# A nanobody against a redox-active protein from Bacteroidota

The target is a redox-active protein, or possibly one domain of it, from an unclassified member of the Bacteroidota.

Target sequence: MELFVADRVQEYAWKQDLNCAQTTLLVLSEKFKIELNSQIIDGSSGLNGAGQYQAQCGLVEGALIFMGIYLRSQQKEKLEIQNICKSYAQNFESKFGSLSCSRLRPNGFNLTDPPHLCSDLTEQTLLFAIDFISTY

Starting nanobody: QVQLQESGGGLVQAGGSLRLSCAASGSILSRYNTTWYRQAPGKQREWVATMSKFGTIHYASSVEGRFTLSRDNAKNTVYLQMNSLKPEDTAVYYCNLYKYRGDYWGQGTQVTVSS

In silico complex, binder last:
Amino acid sequence: MELFVADRVQEYAWKQDLNCAQTTLLVLSEKFKIELNSQIIDGSSGLNGAGQYQAQCGLVEGALIFMGIYLRSQQKEKLEIQNICKSYAQNFESKFGSLSCSRLRPNGFNLTDPPHLCSDLTEQTLLFAIDFISTY
Amino acid sequence: QVQLQESGGGLVQAGGSLRLSCAASGSILSRYNTTWYRQAPGKQREWVATMSKFGTIHYASSVEGRFTLSRDNAKNTVYLQMNSLKPEDTAVYYCNLYKYRGDYWGQGTQVTVSS
Repeated sequence: MELFVADRVQEYAWKQDLNCAQTTLLVLSEKFKIELNSQIIDGSSGLNGAGQYQAQCGLVEGALIFMGIYLRSQQKEKLEIQNICKSYAQNFESKFGSLSCSRLRPNGFNLTDPPHLCSDLTEQTLLFAIDFISTY
Repeated sequence: QVQLQESGGGLVQAGGSLRLSCAASGSILSRYNTTWYRQAPGKQREWVATMSKFGTIHYASSVEGRFTLSRDNAKNTVYLQMNSLKPEDTAVYYCNLYKYRGDYWGQGTQVTVSS
């Protein structure tokens, strides 16, 4: 699993230059065999801490979007999906310390920073997300 | 604890070349993203070239085509080959190994490009 996640993050983030939310969505779609509409990927283009404003992390946003799609495909109702997503957010915060880019990436987004600083965190959060989602 | 040592800086004429080295104290380059930064007097530190732990490389637009990043895992060393140097490339160059909530910095090596 670690090699799969690392390889796919390398492909989506480094080679295709996709953001953390887009990368998260695409890796999860491969793992759980859910075909995503292209508008989901396009629509997540600004979910990298709200366009690098350092708001909610794209690694959280991408997983929440995916879980909505995945859990609906299993015919779960809206309230159940919301409760699962709440549990995900609580567990994510417990494990990684925050949901926000400002805390997860304490040096922020600077034009002088290289691309893909979050790629290692993306791998760790995807392993966490796969383990969490696999229980449903 | 990882220690990084940059070397290979110096004074060079415009149009010349230098090769910077960043030697790591352990066998770790395949576990971190490696970035060369530079900082000129009175300016912010800026990235120059970055390599993923798998070897995928990106360059800042100001150096693309002139600088080449490479690594030798057996020697635990990353190299920055700098060709066609310009006075604007004058800076202290820093090597950084980055992993989430853990990075390591070298002390820097001075590069001075005279016209």

Residues are numbered sequentially along each chain, without an antibody numbering scheme. All structures and outcomes here are computed by a predictive model rather than measured.

## The site

The target presents a loop, Leu111 to Leu117, together with helical residues that include Gln10, Trp14, Phe96, Leu104 and the acidic Asp120 and Glu123. In the starting design, the binder's framework meets the loop, with Trp47 lying along target Thr112 to Pro115 and hydrogen bonding to the backbone. Of the binder's complementarity-determining regions (CDRs), CDR1 and CDR2 gather around target Trp14, while CDR3 reaches Leu117, Asp120 and their neighbours.

## Design 1: p.Thr35Arg and p.Lys99Ser

Together, p.Thr35Arg and p.Lys99Ser are predicted to weaken binding greatly relative to the start. Binder Thr35, in CDR1, rests against target Pro114, whereas Lys99 in CDR3 only grazes target Asp120. A long, charged arginine may fit poorly beside the proline ring, but the model cannot place this variant reliably, and neither substitution is tested alone.

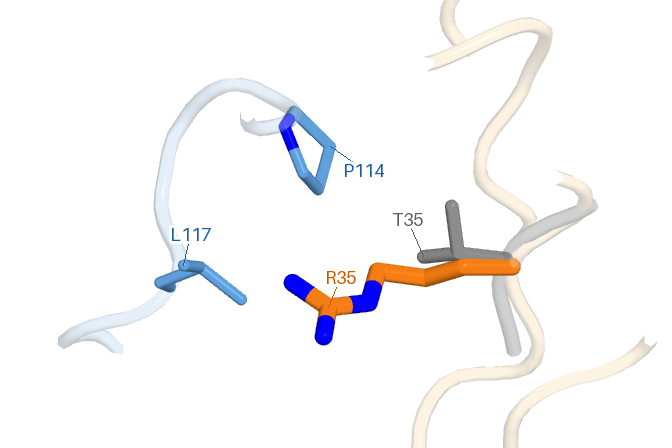
The p.Thr35Arg substitution overlaid on the earlier pose near target Pro114 and Leu117, with the old side chain gray, the new one orange and target residues blue. These views use one predicted model apiece and draw its polar contacts as dashes; only those that persist from model to model count as bonds in the text.

## Design 2: p.Thr35Ile, p.Lys53Leu and p.Tyr98His

With p.Thr35Ile, p.Lys53Leu and p.Tyr98His, predicted binding is sharply reduced, and no dependable complex emerges. Leucine cannot keep the salt bridge from CDR2 Lys53 to target Glu123. The other substitutions alter side chains that meet target Pro114 and Leu117, so the lost charge is only one possible cause.

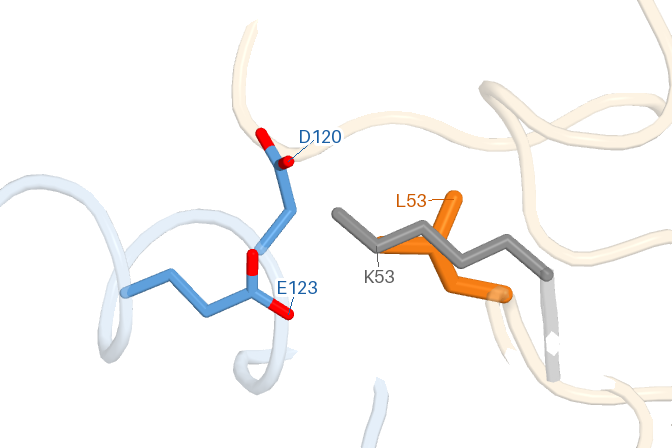
Binder p.Lys53Leu overlaid on the earlier pose, beside target Asp120 and Glu123.

## Design 3: p.Ser52Glu and p.Tyr100Phe

The design carrying p.Ser52Glu and p.Tyr100Phe is much less likely to bind, by the model. Ser52 in CDR2 hydrogen bonds to target Gln10 and lies against Trp14, while Tyr100 in CDR3 contacts target Leu104, Asp120 and Leu121. Phenylalanine removes only a hydroxyl, whereas glutamate adds bulk and charge. That makes position 52 the likelier cause, although the variant's placement is too uncertain to confirm it.

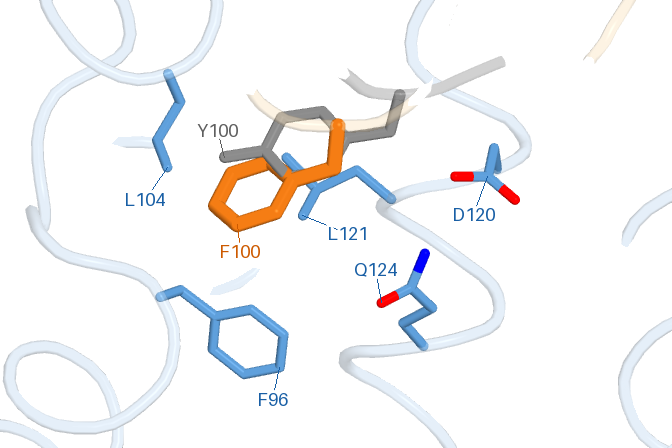
Binder p.Tyr100Phe among target Phe96, Leu104, Asp120 and Leu121.

## Design 4: p.Thr50Ile, p.Thr56Lys and p.Tyr100Lys

Combining p.Thr50Ile, p.Thr56Lys and p.Tyr100Lys is predicted to be strongly deleterious. In CDR2, Thr50 nestles against target Trp14, Pro114 and Pro115, and Thr56 touches Trp14 while hydrogen bonding to Gln10. Both threonines grow, and CDR3 loses an aromatic ring next to the target's leucines. Any of these changes could explain why the model finds no convincing arrangement.

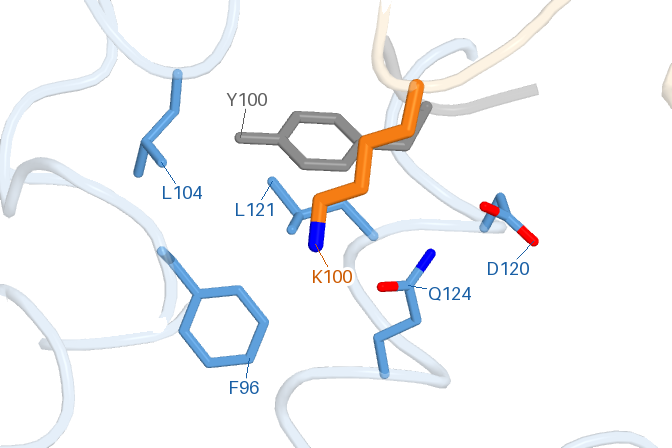
Binder p.Tyr100Lys superimposed on the earlier pose, near target Leu104, Asp120 and Leu121.

## Design 5: p.Asn33Asp and p.Phe54Gly

The pair p.Asn33Asp and p.Phe54Gly is predicted to strengthen binding, and this design replaces the start as the running best. Asp33 in CDR1 has nearly the shape of asparagine and keeps both its contact with target Trp14 and its hydrogen bond to Ser119. In CDR2, Phe54 lies against target Ala6 and Gln10, whereas Gly54 only brushes Gln10. A backbone hydrogen bond from framework Arg45 to target Thr112 also disappears.

The contacts alone do not explain the gain. A carboxylate may accept the hydrogen bond more strongly, or glycine may ease the CDR2 turn. Both substitutions are carried forward.

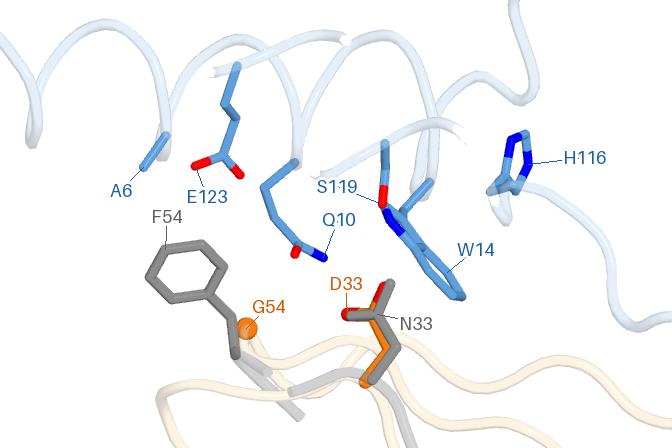
Binder p.Asn33Asp and p.Phe54Gly with target Ala6, Gln10, Trp14 and Ser119.

## Design 6: p.Asp33His

On its own, p.Asp33His reduces predicted binding. His33 retains the contacts with target Trp14 and Ser119 and adds a hydrogen bond to Asp120, while binder Tyr98 gains one to the backbone of target Leu117. Extra hydrogen bonds thus need not make a better design. The smaller size or negative charge of aspartate may suit this spot, and Asp33 stays.

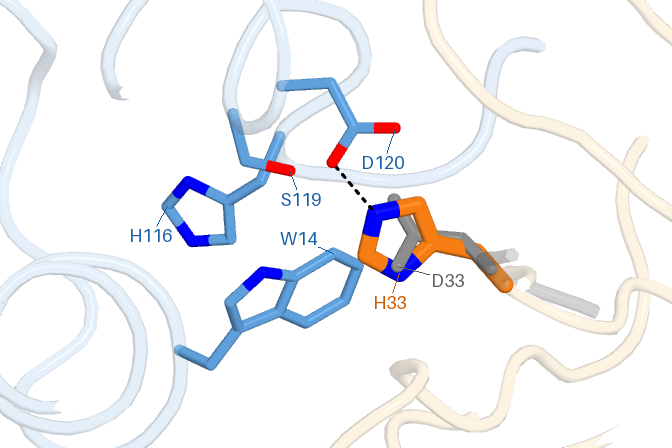
Binder p.Asp33His beside target Trp14, His116, Ser119 and Asp120.

## Design 7: p.Thr50Tyr and p.Lys53Tyr

Introducing p.Thr50Tyr and p.Lys53Tyr is predicted to weaken binding severely. A tyrosine ring may be too large for the space that binder Thr50 occupies among target Trp14, Pro114 and Pro115, and Tyr53 has no positive charge to pair with target Glu123. Both explanations rest on the old contacts, since the new ones cannot be assigned.

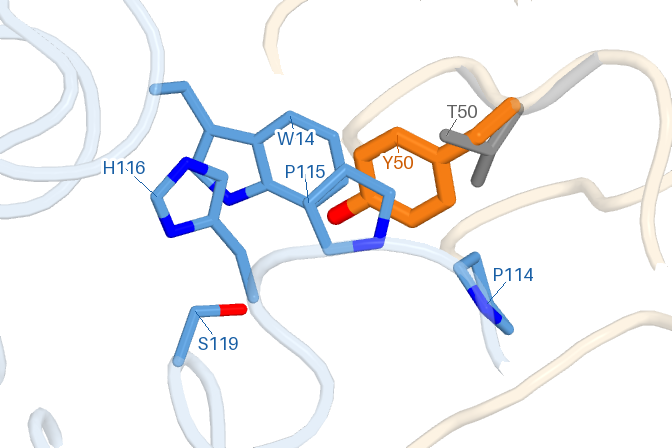
Binder p.Thr50Tyr overlaid on the earlier pose, near target Trp14, Pro114 and Pro115.

## Design 8: p.Thr50Lys and p.Tyr100Asp

With p.Thr50Lys and p.Tyr100Asp, the nanobody is far less likely to bind, by the model, and its position is unresolved. In the running best, binder Tyr100 hydrogen bonds to the backbone of target Leu104 and contacts Asp120 and Leu121. An aspartate here might be repelled by Asp120, while Lys50 would bring length and charge among the target's tryptophan and proline rings.

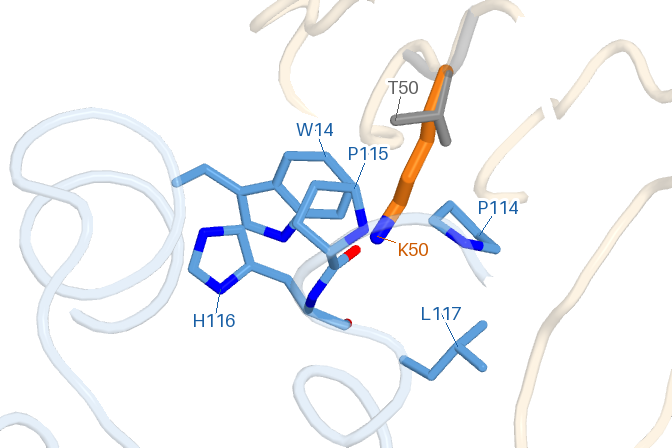
Binder p.Thr50Lys superimposed on the earlier pose, with target Trp14 and Pro114 to Leu117.

## Design 9: p.Ser52Arg

The single substitution p.Ser52Arg is predicted to be highly deleterious, leaving no well-defined complex. A change at this position is therefore enough to disrupt the modelled interface. Serine offers a hydroxyl to target Gln10 while taking little room beside Trp14, and arginine probably cannot fit the same space.

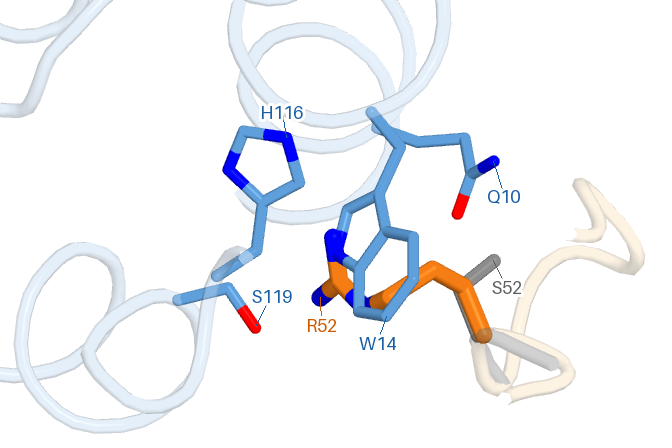
Binder p.Ser52Arg overlaid on the earlier pose, near target Gln10, Trp14, His116 and Ser119.

## Design 10: p.Ser52Gly and p.Arg101Ile

After p.Ser52Gly and p.Arg101Ile, predicted binding is greatly reduced, and the geometry is again uncertain. Crowding cannot be the issue with glycine, which instead lacks the hydroxyl that reaches target Gln10. Likewise, an isoleucine side chain cannot replace the hydrogen bond from CDR3 Arg101 to the backbone of target Phe96. Either loss, or both, may matter.

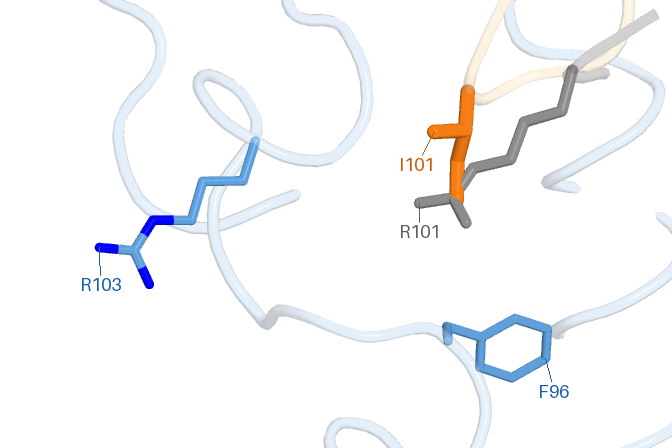
Binder p.Arg101Ile beside target Phe96 and Arg103.

## Design 11: p.Asp103Ser

The substitution p.Asp103Ser is predicted to be roughly neutral and is not carried forward. Neither side chain at this CDR3 position makes a consistent contact with the target, which fits the lack of effect. Binder Lys99 settles against target Asp120, without evident benefit.

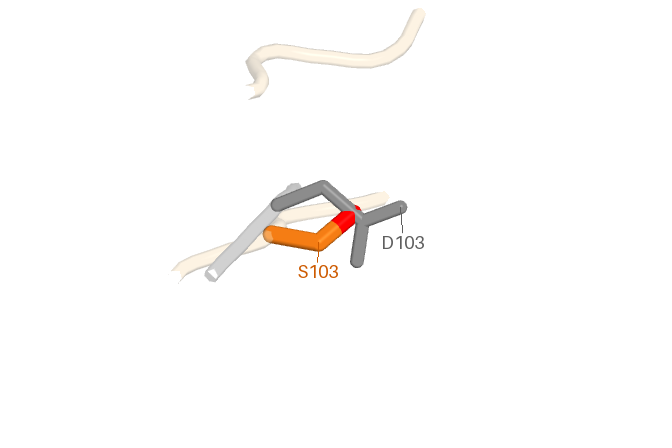
Binder p.Asp103Ser, with no target residue near enough to be shown.

## Design 12: p.Ser52Lys and p.Tyr100Trp

Pairing p.Ser52Lys with p.Tyr100Trp is predicted to weaken binding markedly, and it yields no trustworthy structure. Lysine, like arginine, puts a long cation where serine meets target Gln10 and Trp14. That could account for the whole loss, so this design says little about the larger ring near target Leu104 and Leu121.

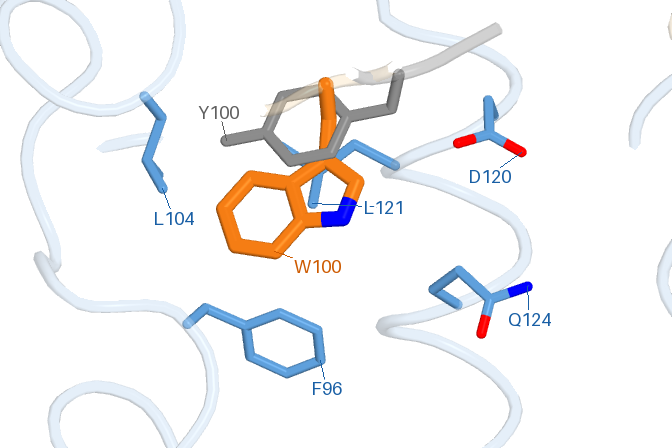
Binder p.Tyr100Trp among target Phe96, Leu104, Asp120 and Leu121.

## Design 13: p.His58Lys

With p.His58Lys, predicted binding is improved, and Lys58 joins the running best. Like histidine, this CDR2 lysine hydrogen bonds to the backbone of target Trp14 and lies against Trp14 and Pro115, so the contacts offer no clear explanation. Its flexible chain may follow the rings more closely or present its amino group at a better angle.

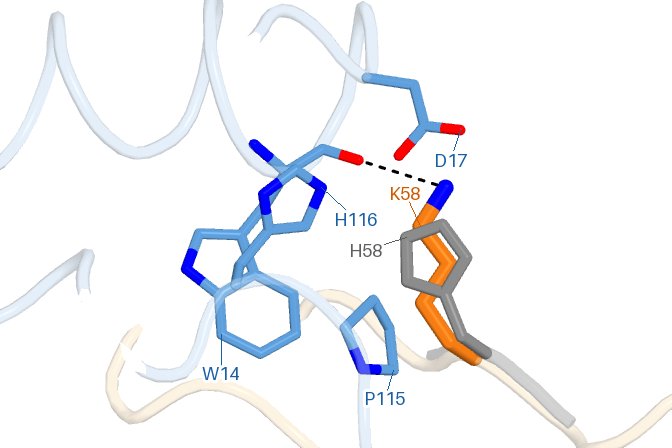
Binder p.His58Lys with target Trp14, Asp17, Pro115 and His116.

## Design 14: p.Ser30Thr, p.Thr34Ser and p.Thr56Ile

The combination of p.Ser30Thr, p.Thr34Ser and p.Thr56Ile is predicted to be beneficial, and all three enter the running best. Neither CDR1 position, 30 or 34, engages the target consistently before or after. Binder Thr56 by now contacts only target Trp14, whereas Ile56 spans Gln10, Trp14 and Lys15. Broader nonpolar contact with this helix is a plausible source of the gain, although indirect effects from CDR1 cannot be excluded.

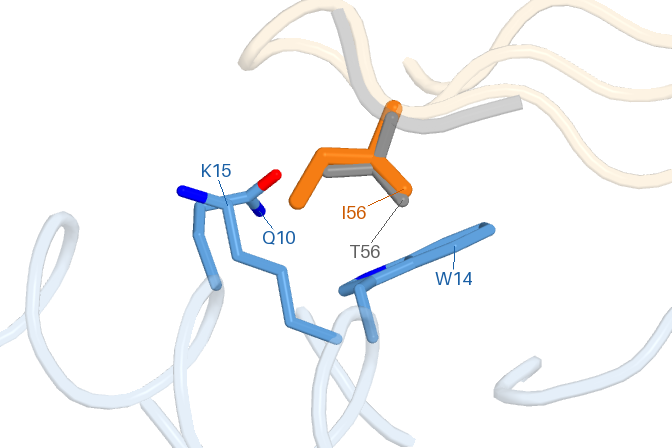
Binder p.Thr56Ile beside target Gln10, Trp14 and Lys15.

## Design 15: p.Gly54Phe

Restoring the original residue with p.Gly54Phe makes the design less likely to bind, by the model, so Gly54 stays. The ring regains its contacts with target Ala6 and Gln10, where glycine only skims Gln10, yet the result is poorer. This suggests that glycine contributes to the gain in design 5, perhaps through its backbone freedom.

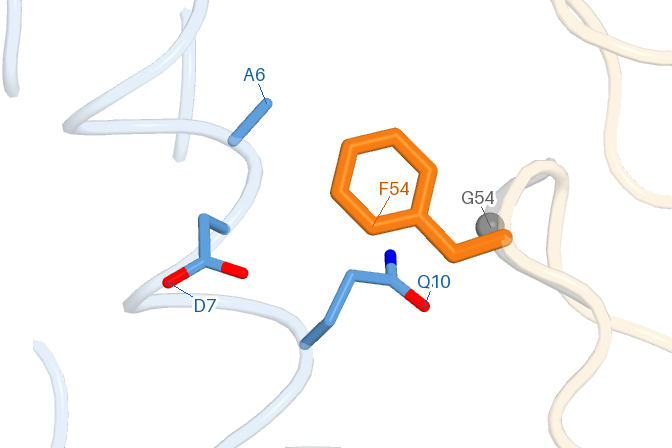
Binder p.Gly54Phe near target Ala6, Asp7 and Gln10.

## Design 16: p.Gly55Pro and p.Tyr100Trp

With p.Gly55Pro and p.Tyr100Trp, predicted binding is essentially unchanged, and neither is kept. Pro55 in CDR2 gives up only a marginal contact with target Gln10. Trp100 preserves the hydrogen bonds to target Leu104 and Asp120 and still lies against Asp120 and Leu121, trading packing with Leu104 for Phe96. Tryptophan appears tolerated, which points to Lys52 as the main problem in design 12.

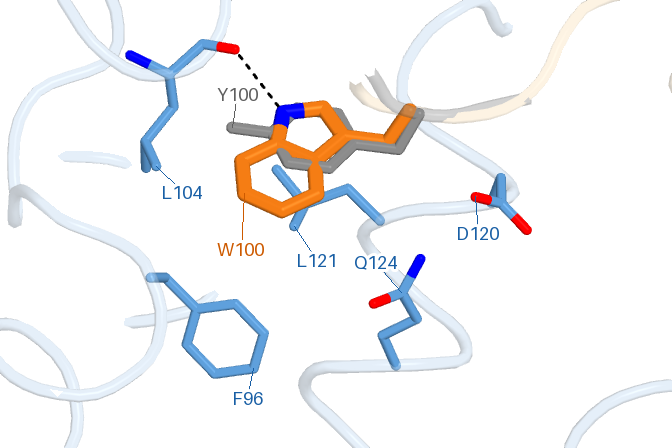
Binder p.Tyr100Trp with target Phe96, Leu104, Asp120, Leu121 and Gln124.

## Design 17: p.Thr35Trp and p.Ser52Lys

Together, p.Thr35Trp and p.Ser52Lys are predicted to be strongly deleterious, and the model settles on no reliable complex. Lysine again replaces the small serine beside target Gln10 and Trp14. Tryptophan may also crowd target Pro114, but its share cannot be separated.

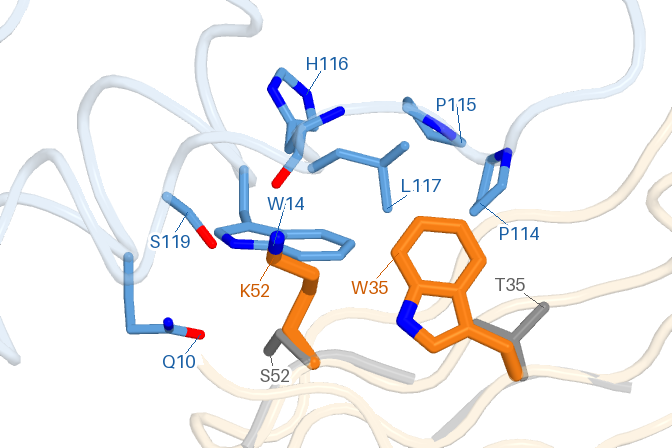
Binder p.Ser52Lys and p.Thr35Trp overlaid on the earlier pose, near target Gln10, Trp14 and Pro114 to Leu117.

## The final design

The best overall is design 14, which carries p.Ser30Thr, p.Asn33Asp, p.Thr34Ser, p.Phe54Gly, p.Thr56Ile and p.His58Lys. Its predicted binding is much improved over the start, with moderate confidence in the modelled interface.

Final nanobody: QVQLQESGGGLVQAGGSLRLSCAASGSILTRYDSTWYRQAPGKQREWVATMSKGGIIKYASSVEGRFTLSRDNAKNTVYLQMNSLKPEDTAVYYCNLYKYRGDYWGQGTQVTVSS

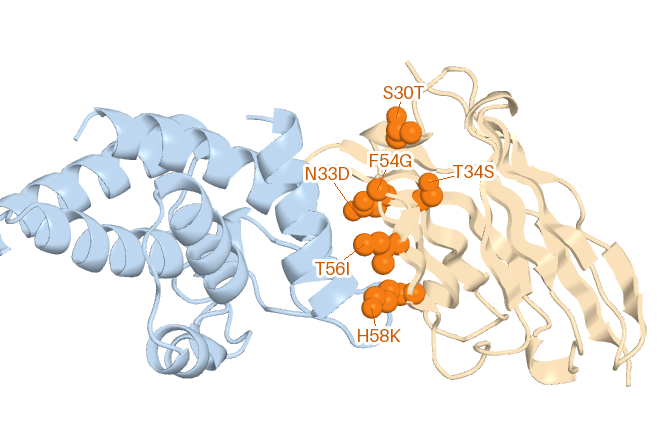
The final complex, with the target pale blue, the binder pale orange and side chains that differ from the start as orange spheres.

## What this target wants from a binder

The predictions favor a close fit around target Trp14 and the Pro114–Pro115 loop. On the binder, this means aspartate rather than histidine at 33, lysine rather than histidine at 58, glycine rather than phenylalanine at 54, and probably a nonpolar isoleucine at 56. Framework Tyr37 and Trp47 meet the loop, though neither is varied.

Near target Asp120, the favored designs keep an aromatic residue able to donate a hydrogen bond at binder position 100, with tyrosine and apparently tryptophan both serving. They also retain Lys53, which pairs with target Asp120 and Glu123 in the final model, Tyr98 against target Leu117, and Arg101 at the backbone of target Phe96. These positions change only in combination, so their individual importance is uncertain.

Above all, the predictions favor keeping the binder's Thr35, Thr50 and Ser52 small and polar. Every design that puts a bulkier or charged side chain at one of them is predicted to bind far more weakly, though only at position 52 does a single substitution show this directly.